# A nanobody against the THUMP domain of tRNA sulfurtransferase

The starting design is a nanobody that lays its framework and CDR loops across the helices of its target, the THUMP domain of Vibrio vulnificus tRNA sulfurtransferase.

Target: QQVLEILTTTPGIQQVLEVKQSDFKDLHDIYEQVLELSRERIENKTFVVRAKRRGKHDFTSIELERYVGGGLNQSVESASVKLHNPDITIKIEVVDDKLNQILAH

Starting design: ELQLVESGGGLVQAGGSLTVSCAASGRPLSAYFTGWSRQAPGKERELVAVIFRNGSTFYADTVKGRFTISRDNAKNTLYLQMNSLKPEDTAMYYCAAFDGAGRSDYYWGQGTQVTVSG

The predicted pose of the binder on its target:
């Protein structure tokens, strides 16, 4: 499922955020879904995962970031984590039982 | 620096059990999110199990109910107990530690081979 949002800065700057929304089972499932969508983007790049969380979950936002970031780092050997000024920022939100993967351009 | 050394791999018959261990030195594992990953021949490396600093655990669907991750902070050692092993569990198993103390580093060991014969 894909949702587009338009964010504008007046005057003259417009940013379109493409969001892929899905159900998820647990934190491990979130990692697998993010890997599927992000693997090619982060190959041979530095990256960081930034996560927001709303609702009641068995994990915190930091735990979500670390689980997914660590999993991507393990799975994509050519990629490396960089907390400041990375090539790629992977933004995700978890709202109740929905995962939103933000495909900013 | 954190160093991780896996051990306990070997050959086991399908349906059998095996425990792999990861001894850590240099820093306490309690400061990290820790886990196990594996890489089967011709496949991508995948996370298998993670244990958080607070003891919460998460598992890949393919191993839930068969594998148990645990950590002994006093011995600075991470474990993966593997029961009901299947040939598809054959892989190199890697211990992993993820930044939990304000550092950006991720660590893994050299791996230990688990081979399940059918």
């Amino acid at each position: 499922q894909q949702v587009l949002e338009i964010l504008t800065t007046t005057p003259g700057i417009q940013q379109v955020l493409e969001v892929k929304q899905s159900d998820f089972k647990d934190l491990h499932d979130i990692y697998e879904q993010v890997l599927e969508l992000s693997r090619e983007r982060i190959e041979n790049k530095t990256f960081v995962v930034r996560a927001k969380r709303r609702g009641k979950h068995d994990f915190t936002s930091i735990e979500l970031e670390r689980y997914v970031g660590g999993g991507l780092n393990q799975s994509v050997e050519s990629a490396s984590v960089k907390l400041h000024n990375p090539d790629i920022t992977i933004k995700i939100e978890v709202v109740d039982d929905k995962l939103n993967q933000i495909l900013a351009h | 620096e954190l160093q991780l050394v896996e051990s306990g791999g070997g050959l086991v018959q399908a349906g059998g059990s095996l425990t792999v261990s990861c001894a850590a030195s240099g820093r306490p594992l309690s400061a990290y999110f820790t886990g196990w990953s594996r890489q089967a021949p011709g496949k991508e490396r995948e996370l298998v199990a993670v244990i958080f600093r607070n003891g919460s655990t998460f598992y890949a669907d393919t191993v839930k109910g068969r594998f148990t991750i645990s950590r002994d902070n006093a011995k600075n050692t991470l474990y993966l107990q593997m029961n009901s092993l299947k040939p598809e569990d054959t892989a190199m198993y890697y211990c992993a530690a993820f930044d939990g103390a304000g550092r950006s580093d991720y660590y893994w060991g050299q791996g230990t081979q688990v081979t399940v014969s059918g």

Numbering is sequential along each chain, not an antibody scheme. Binder V50, F52 and F58 gather around target Y67, while binder F98 and Y106 cover the helix around target G70. Charged framework residues form salt bridges with target K25, D26, R39 and E77.

All structures and binding outcomes here are predictions, untested by experiment. Each candidate makes replacements in the baseline, the best binder so far.

## CDR2 and the patch around target Y67

What does V50L do?

Result: The modelled interface deteriorates. V50 rests against target Y67, whereas the leucine candidate cannot be placed reliably. The longer side chain may crowd this spot.

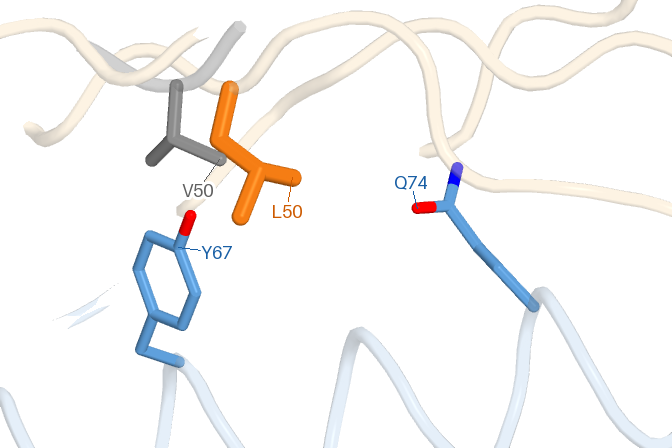
V50L near target Y67 and Q74, with the old side chain gray, the new one orange and target residues blue. Throughout, dashed lines are the polar contacts of just the one model drawn; the text follows the consensus of the predictions, so the two can differ.

How do F58Y and G102S fare together?

Result: Computed binding goes down. F58 lies against target L27 and Y67, and G102, in CDR3, has no lasting target contact. The candidate's pose is uncertain, and either replacement could be responsible.

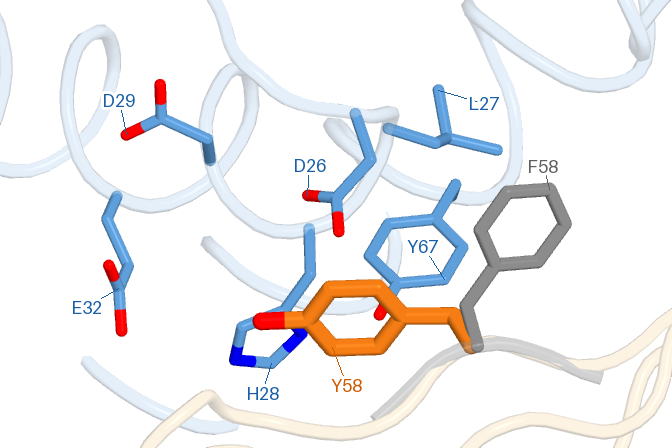
F58Y, laid onto the baseline pose, near target L27, H28 and Y67.

What follows from F52R?

Result: Predicted affinity decreases. F52 contacts target L27, E63 and Y67. Arginine could in principle pair with that glutamate, but no dependable pose emerges, suggesting that the ring's nonpolar packing matters more.

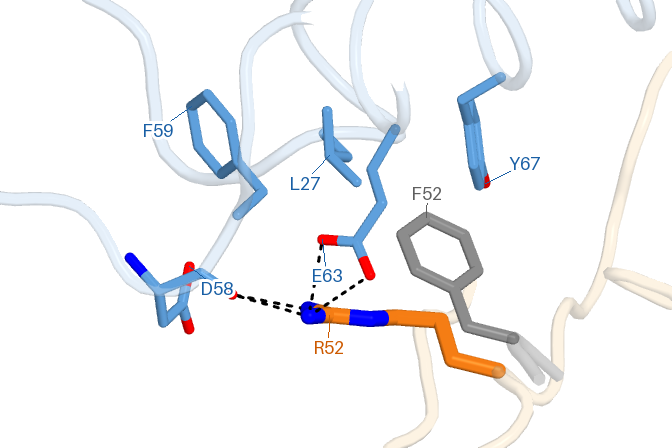
F52R beside target L27, E63 and Y67.

And F58W?

Result: Computed binding goes down. The phenyl ring fits against target L27 and Y67, but tryptophan leaves the binder's placement unresolved. Its double ring may be too bulky.

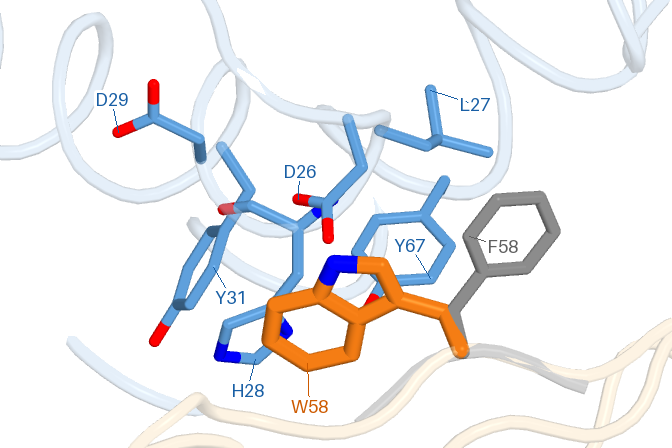
F58W, laid onto the baseline pose, near target L27, Y31 and Y67.

What happens when F58Y comes with S104E?

Result: The modelled interface improves, and both replacements enter the baseline. Y58 keeps the packing on target L27 and Y67. In CDR3, E104 rests against target V81 and L83, which serine only grazes, although binder R45 loses its salt bridge to target E77. Glutamate's longer reach may explain the gain, but neither replacement is tested alone.

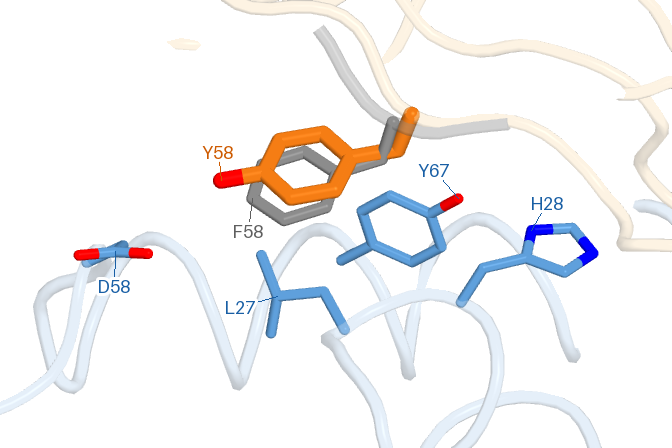
F58Y with target L27, H28 and Y67.

## CDR3 and the surface from target R66 to L83

How does the binder respond to Y58T with Y106T?

Result: Predicted affinity decreases. Y58 covers target L27 and Y67, and Y106 spans target G69, G70, N73 and V81. The candidate has no settled pose. Threonine probably covers less surface, though the two effects cannot be separated.

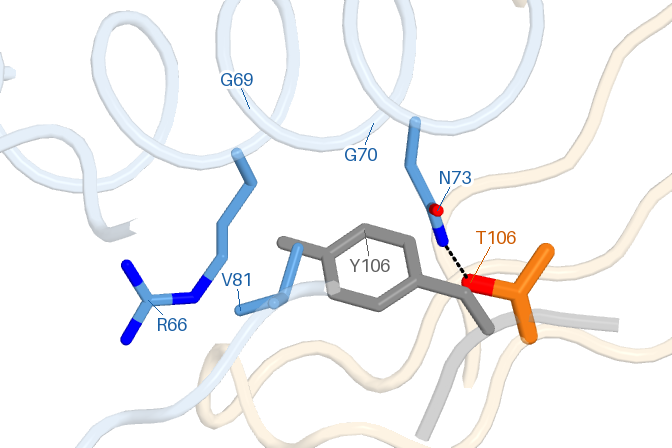
Y106T near target G69, G70, N73 and V81.

What is the effect of F98D?

Result: The modelled interface deteriorates sharply. F98 lies on target G70, where the lack of a side chain lets a ring approach the helix closely. Aspartate yields no reliable complex, plausibly because it removes that cover and buries a charge.

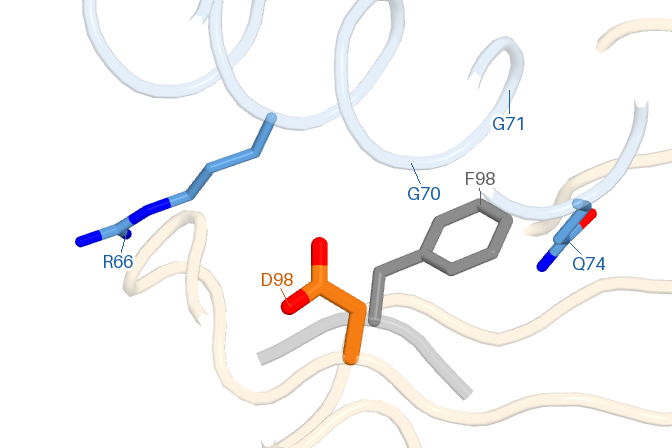
F98D facing target G70, G71 and Q74.

Where does R103K lead?

Result: Computed binding is essentially unchanged, so the baseline keeps R103. Neither of these long, positive side chains holds a consistent contact with the target.

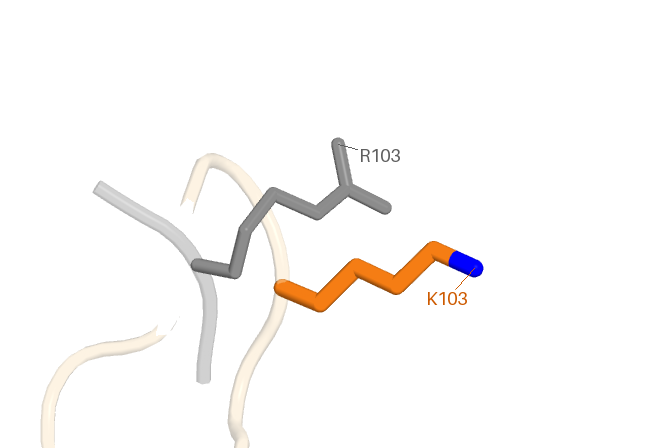
R103K, with the old binder laid onto the new pose and no target residue close enough to draw.

What about Y106Q?

Result: Predicted affinity decreases steeply. Tyrosine spreads over target G69, G70, N73 and V81, while the glutamine candidate finds no convincing placement. A flexible amide seems a poor substitute for a broad, flat ring.

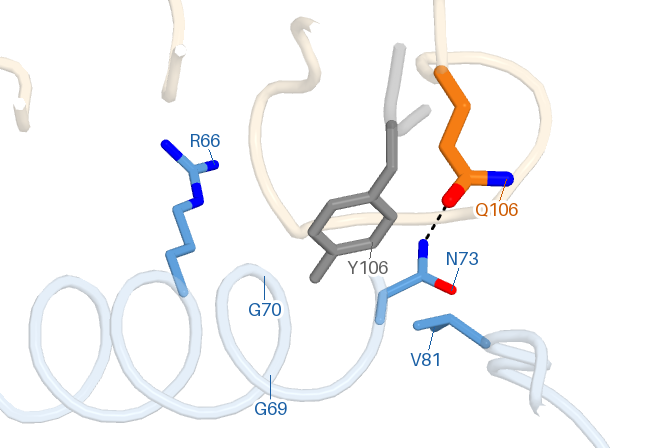
Y106Q beside target G69, G70, N73 and V81.

What comes of pairing F98R with Y106I?

Result: Computed binding goes far down. Both rings that meet target G70 are removed, and the pose becomes uncertain. Lost aromatic cover is a likely cause, with each replacement's share unknown.

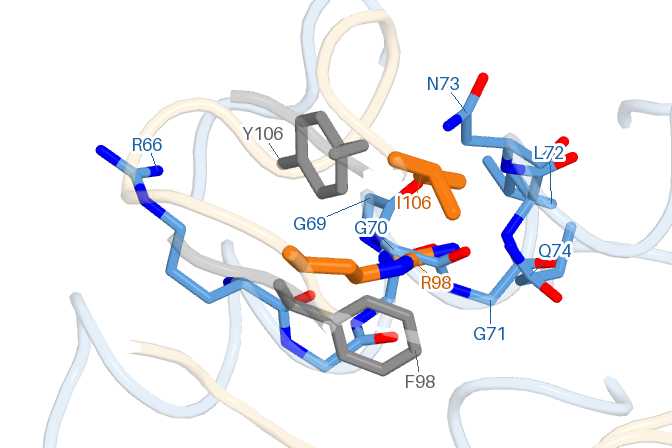
F98R and Y106I, laid onto the baseline pose, near target G69, G70, N73 and Q74.

How does A101S fare?

Result: Predicted affinity increases, and S101 joins the baseline. Alanine has no regular target contact, while serine brushes target R66. Elsewhere, the salt bridge from binder R45 to target E77 returns. So light a local contact does not clearly explain the gain.

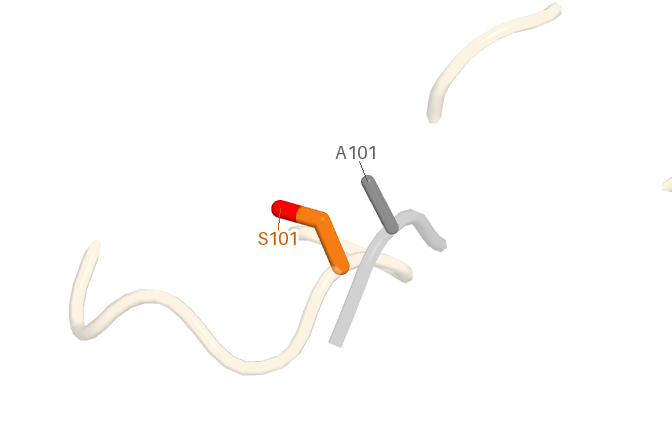
A101S, with no target residue close enough to draw.

What do F98R and E104S do together?

Result: The modelled interface deteriorates greatly. In this baseline, F98 contacts target G70 and Q74, while E104 lies against target K82 and L83 and hydrogen-bonds to the latter's backbone. The candidate cannot be positioned with confidence. Both candidates carrying F98R fare badly, which casts suspicion on it without isolating it.

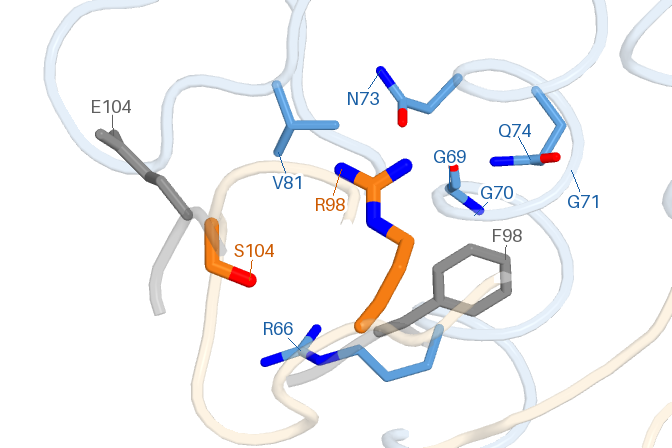
F98R and E104S, laid onto the baseline pose, near target G70, Q74 and V81.

What happens with R103P?

Result: Computed binding goes up by a wide margin, and P103 is carried forward. Arginine only skims target L83, whereas proline nestles against target R66 and L83. Proline restricts the backbone and may hold the loop in a suitable shape. Removing a positive charge near target R66, which lysine retains, may also help.

Other contacts shift too. Binder A97 gains a backbone hydrogen bond to target Q74, which loses its hydrogen bond with binder S37 and its packing with binder R45. R45 now leans on target S75 and moves its backbone hydrogen bond from that residue to target R39.

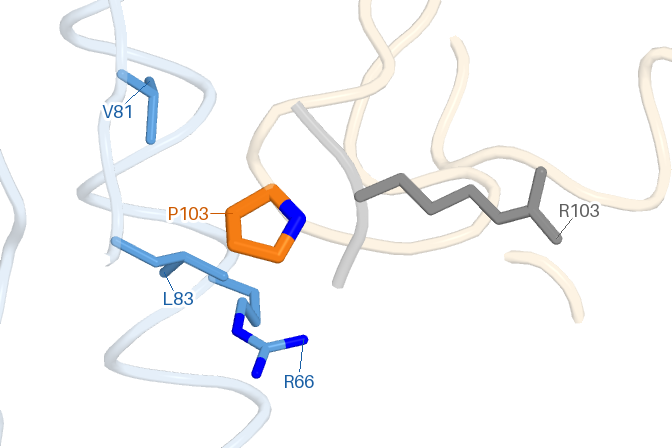
R103P near target R66, V81 and L83, with the old binder laid onto the new pose.

## The side chains facing target G70, N73 and Q74

How does Y32L combined with Y106L turn out?

Result: Predicted affinity decreases greatly, and no trustworthy pose remains. Y32, in CDR1, has no persistent target contact, while Y106 rests on target N73 and V81. That makes Y106L the likelier cause, though Y32L could alter its own loop.

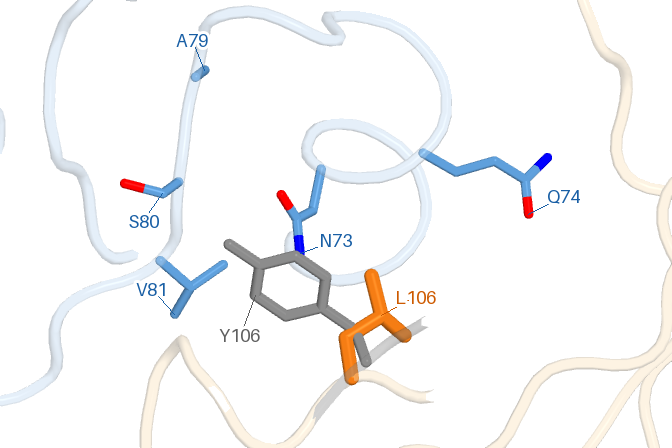
Y106L near target N73, Q74 and V81.

What does F98D do with S101 and P103 in place?

Result: Again, computed binding goes down sharply. F98 covers target G70 and Q74, and the aspartate candidate lacks a clear placement. The altered loop apparently still depends on this ring.

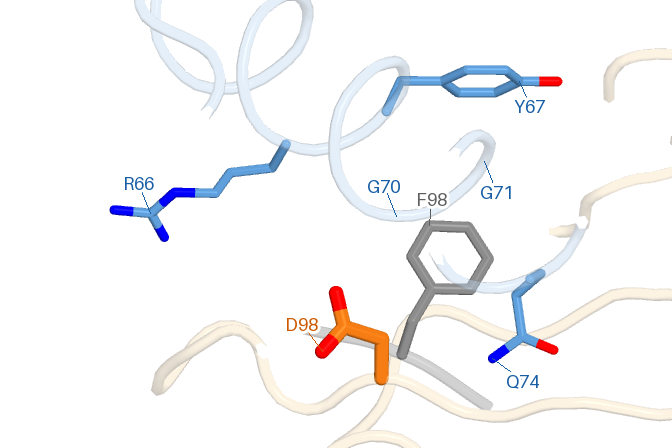
F98D, laid onto the baseline pose, near target G70, G71 and Q74.

And F98S?

Result: The modelled interface deteriorates severely. Packing on target G70 and Q74 gives way to an uncertain pose. Serine is neutral, so charge alone cannot explain the losses at this position. The missing ring is the common factor.

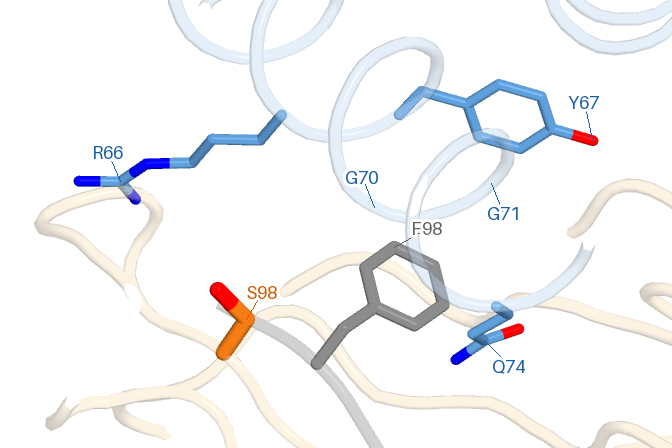
F98S facing target G70, G71 and Q74.

What does Y106L do by itself?

Result: There is a large decrease in predicted affinity, even with Y32 intact. Tyrosine lies against target N73 and V81, but leucine gives no credible pose. Hydrophobicity alone appears insufficient, and the ring's shape or its hydroxyl may be needed.

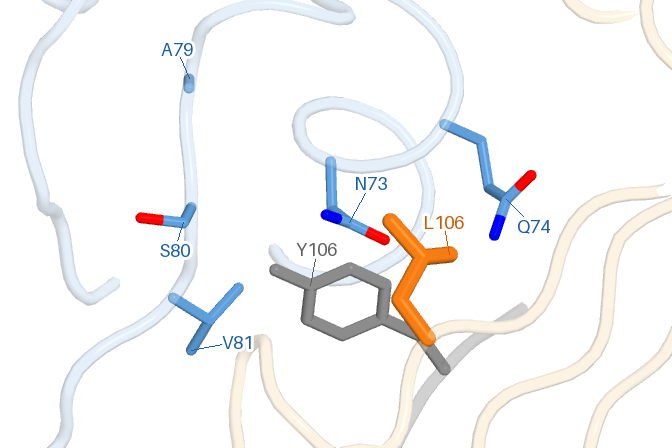
Y106L, laid onto the baseline pose, near target N73 and V81.

## The whole interface

The best design carries F58Y, S104E, A101S and R103P. Its interface is confidently modelled, and its predicted affinity is far above that of the start.

Final design: ELQLVESGGGLVQAGGSLTVSCAASGRPLSAYFTGWSRQAPGKERELVAVIFRNGSTYYADTVKGRFTISRDNAKNTLYLQMNSLKPEDTAMYYCAAFDGSGPEDYYWGQGTQVTVSG

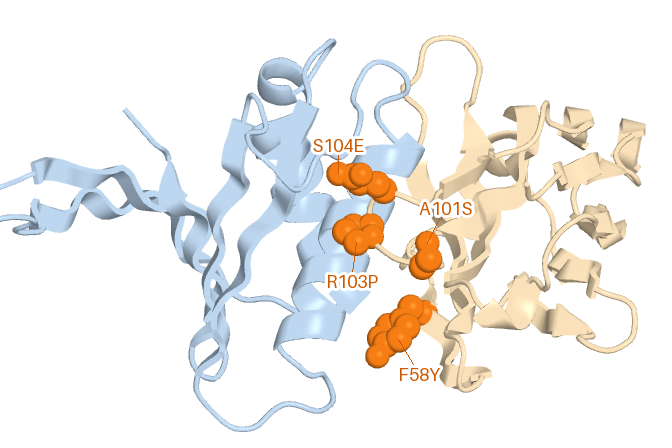
The final complex, with the target pale blue, the binder pale orange and side chains that differ from the start as orange spheres.

Above all, the predictions favor aromatic rings at binder 98 and 106, covering target G70, N73, Q74 and V81. Every candidate that swaps either for a charged, polar or aliphatic side chain loses ground. Around target L27 and Y67, they favor compact V50, aromatic F52 and a single ring at binder 58, over leucine, arginine and tryptophan respectively.

In the rest of CDR3, they favor small, polar S101, rigid P103 against target R66 and L83, and E104 reaching the backbone of target L83, though its own contribution is not isolated. The framework keeps salt bridges from binder E44, D61 and K64 to target R39, K25 and D26, and L47 stays against target H28 and Y31, but no replacement tests these. Overall, the predictions favor preserving the central rings and adjusting the loosely engaged loop positions beside them.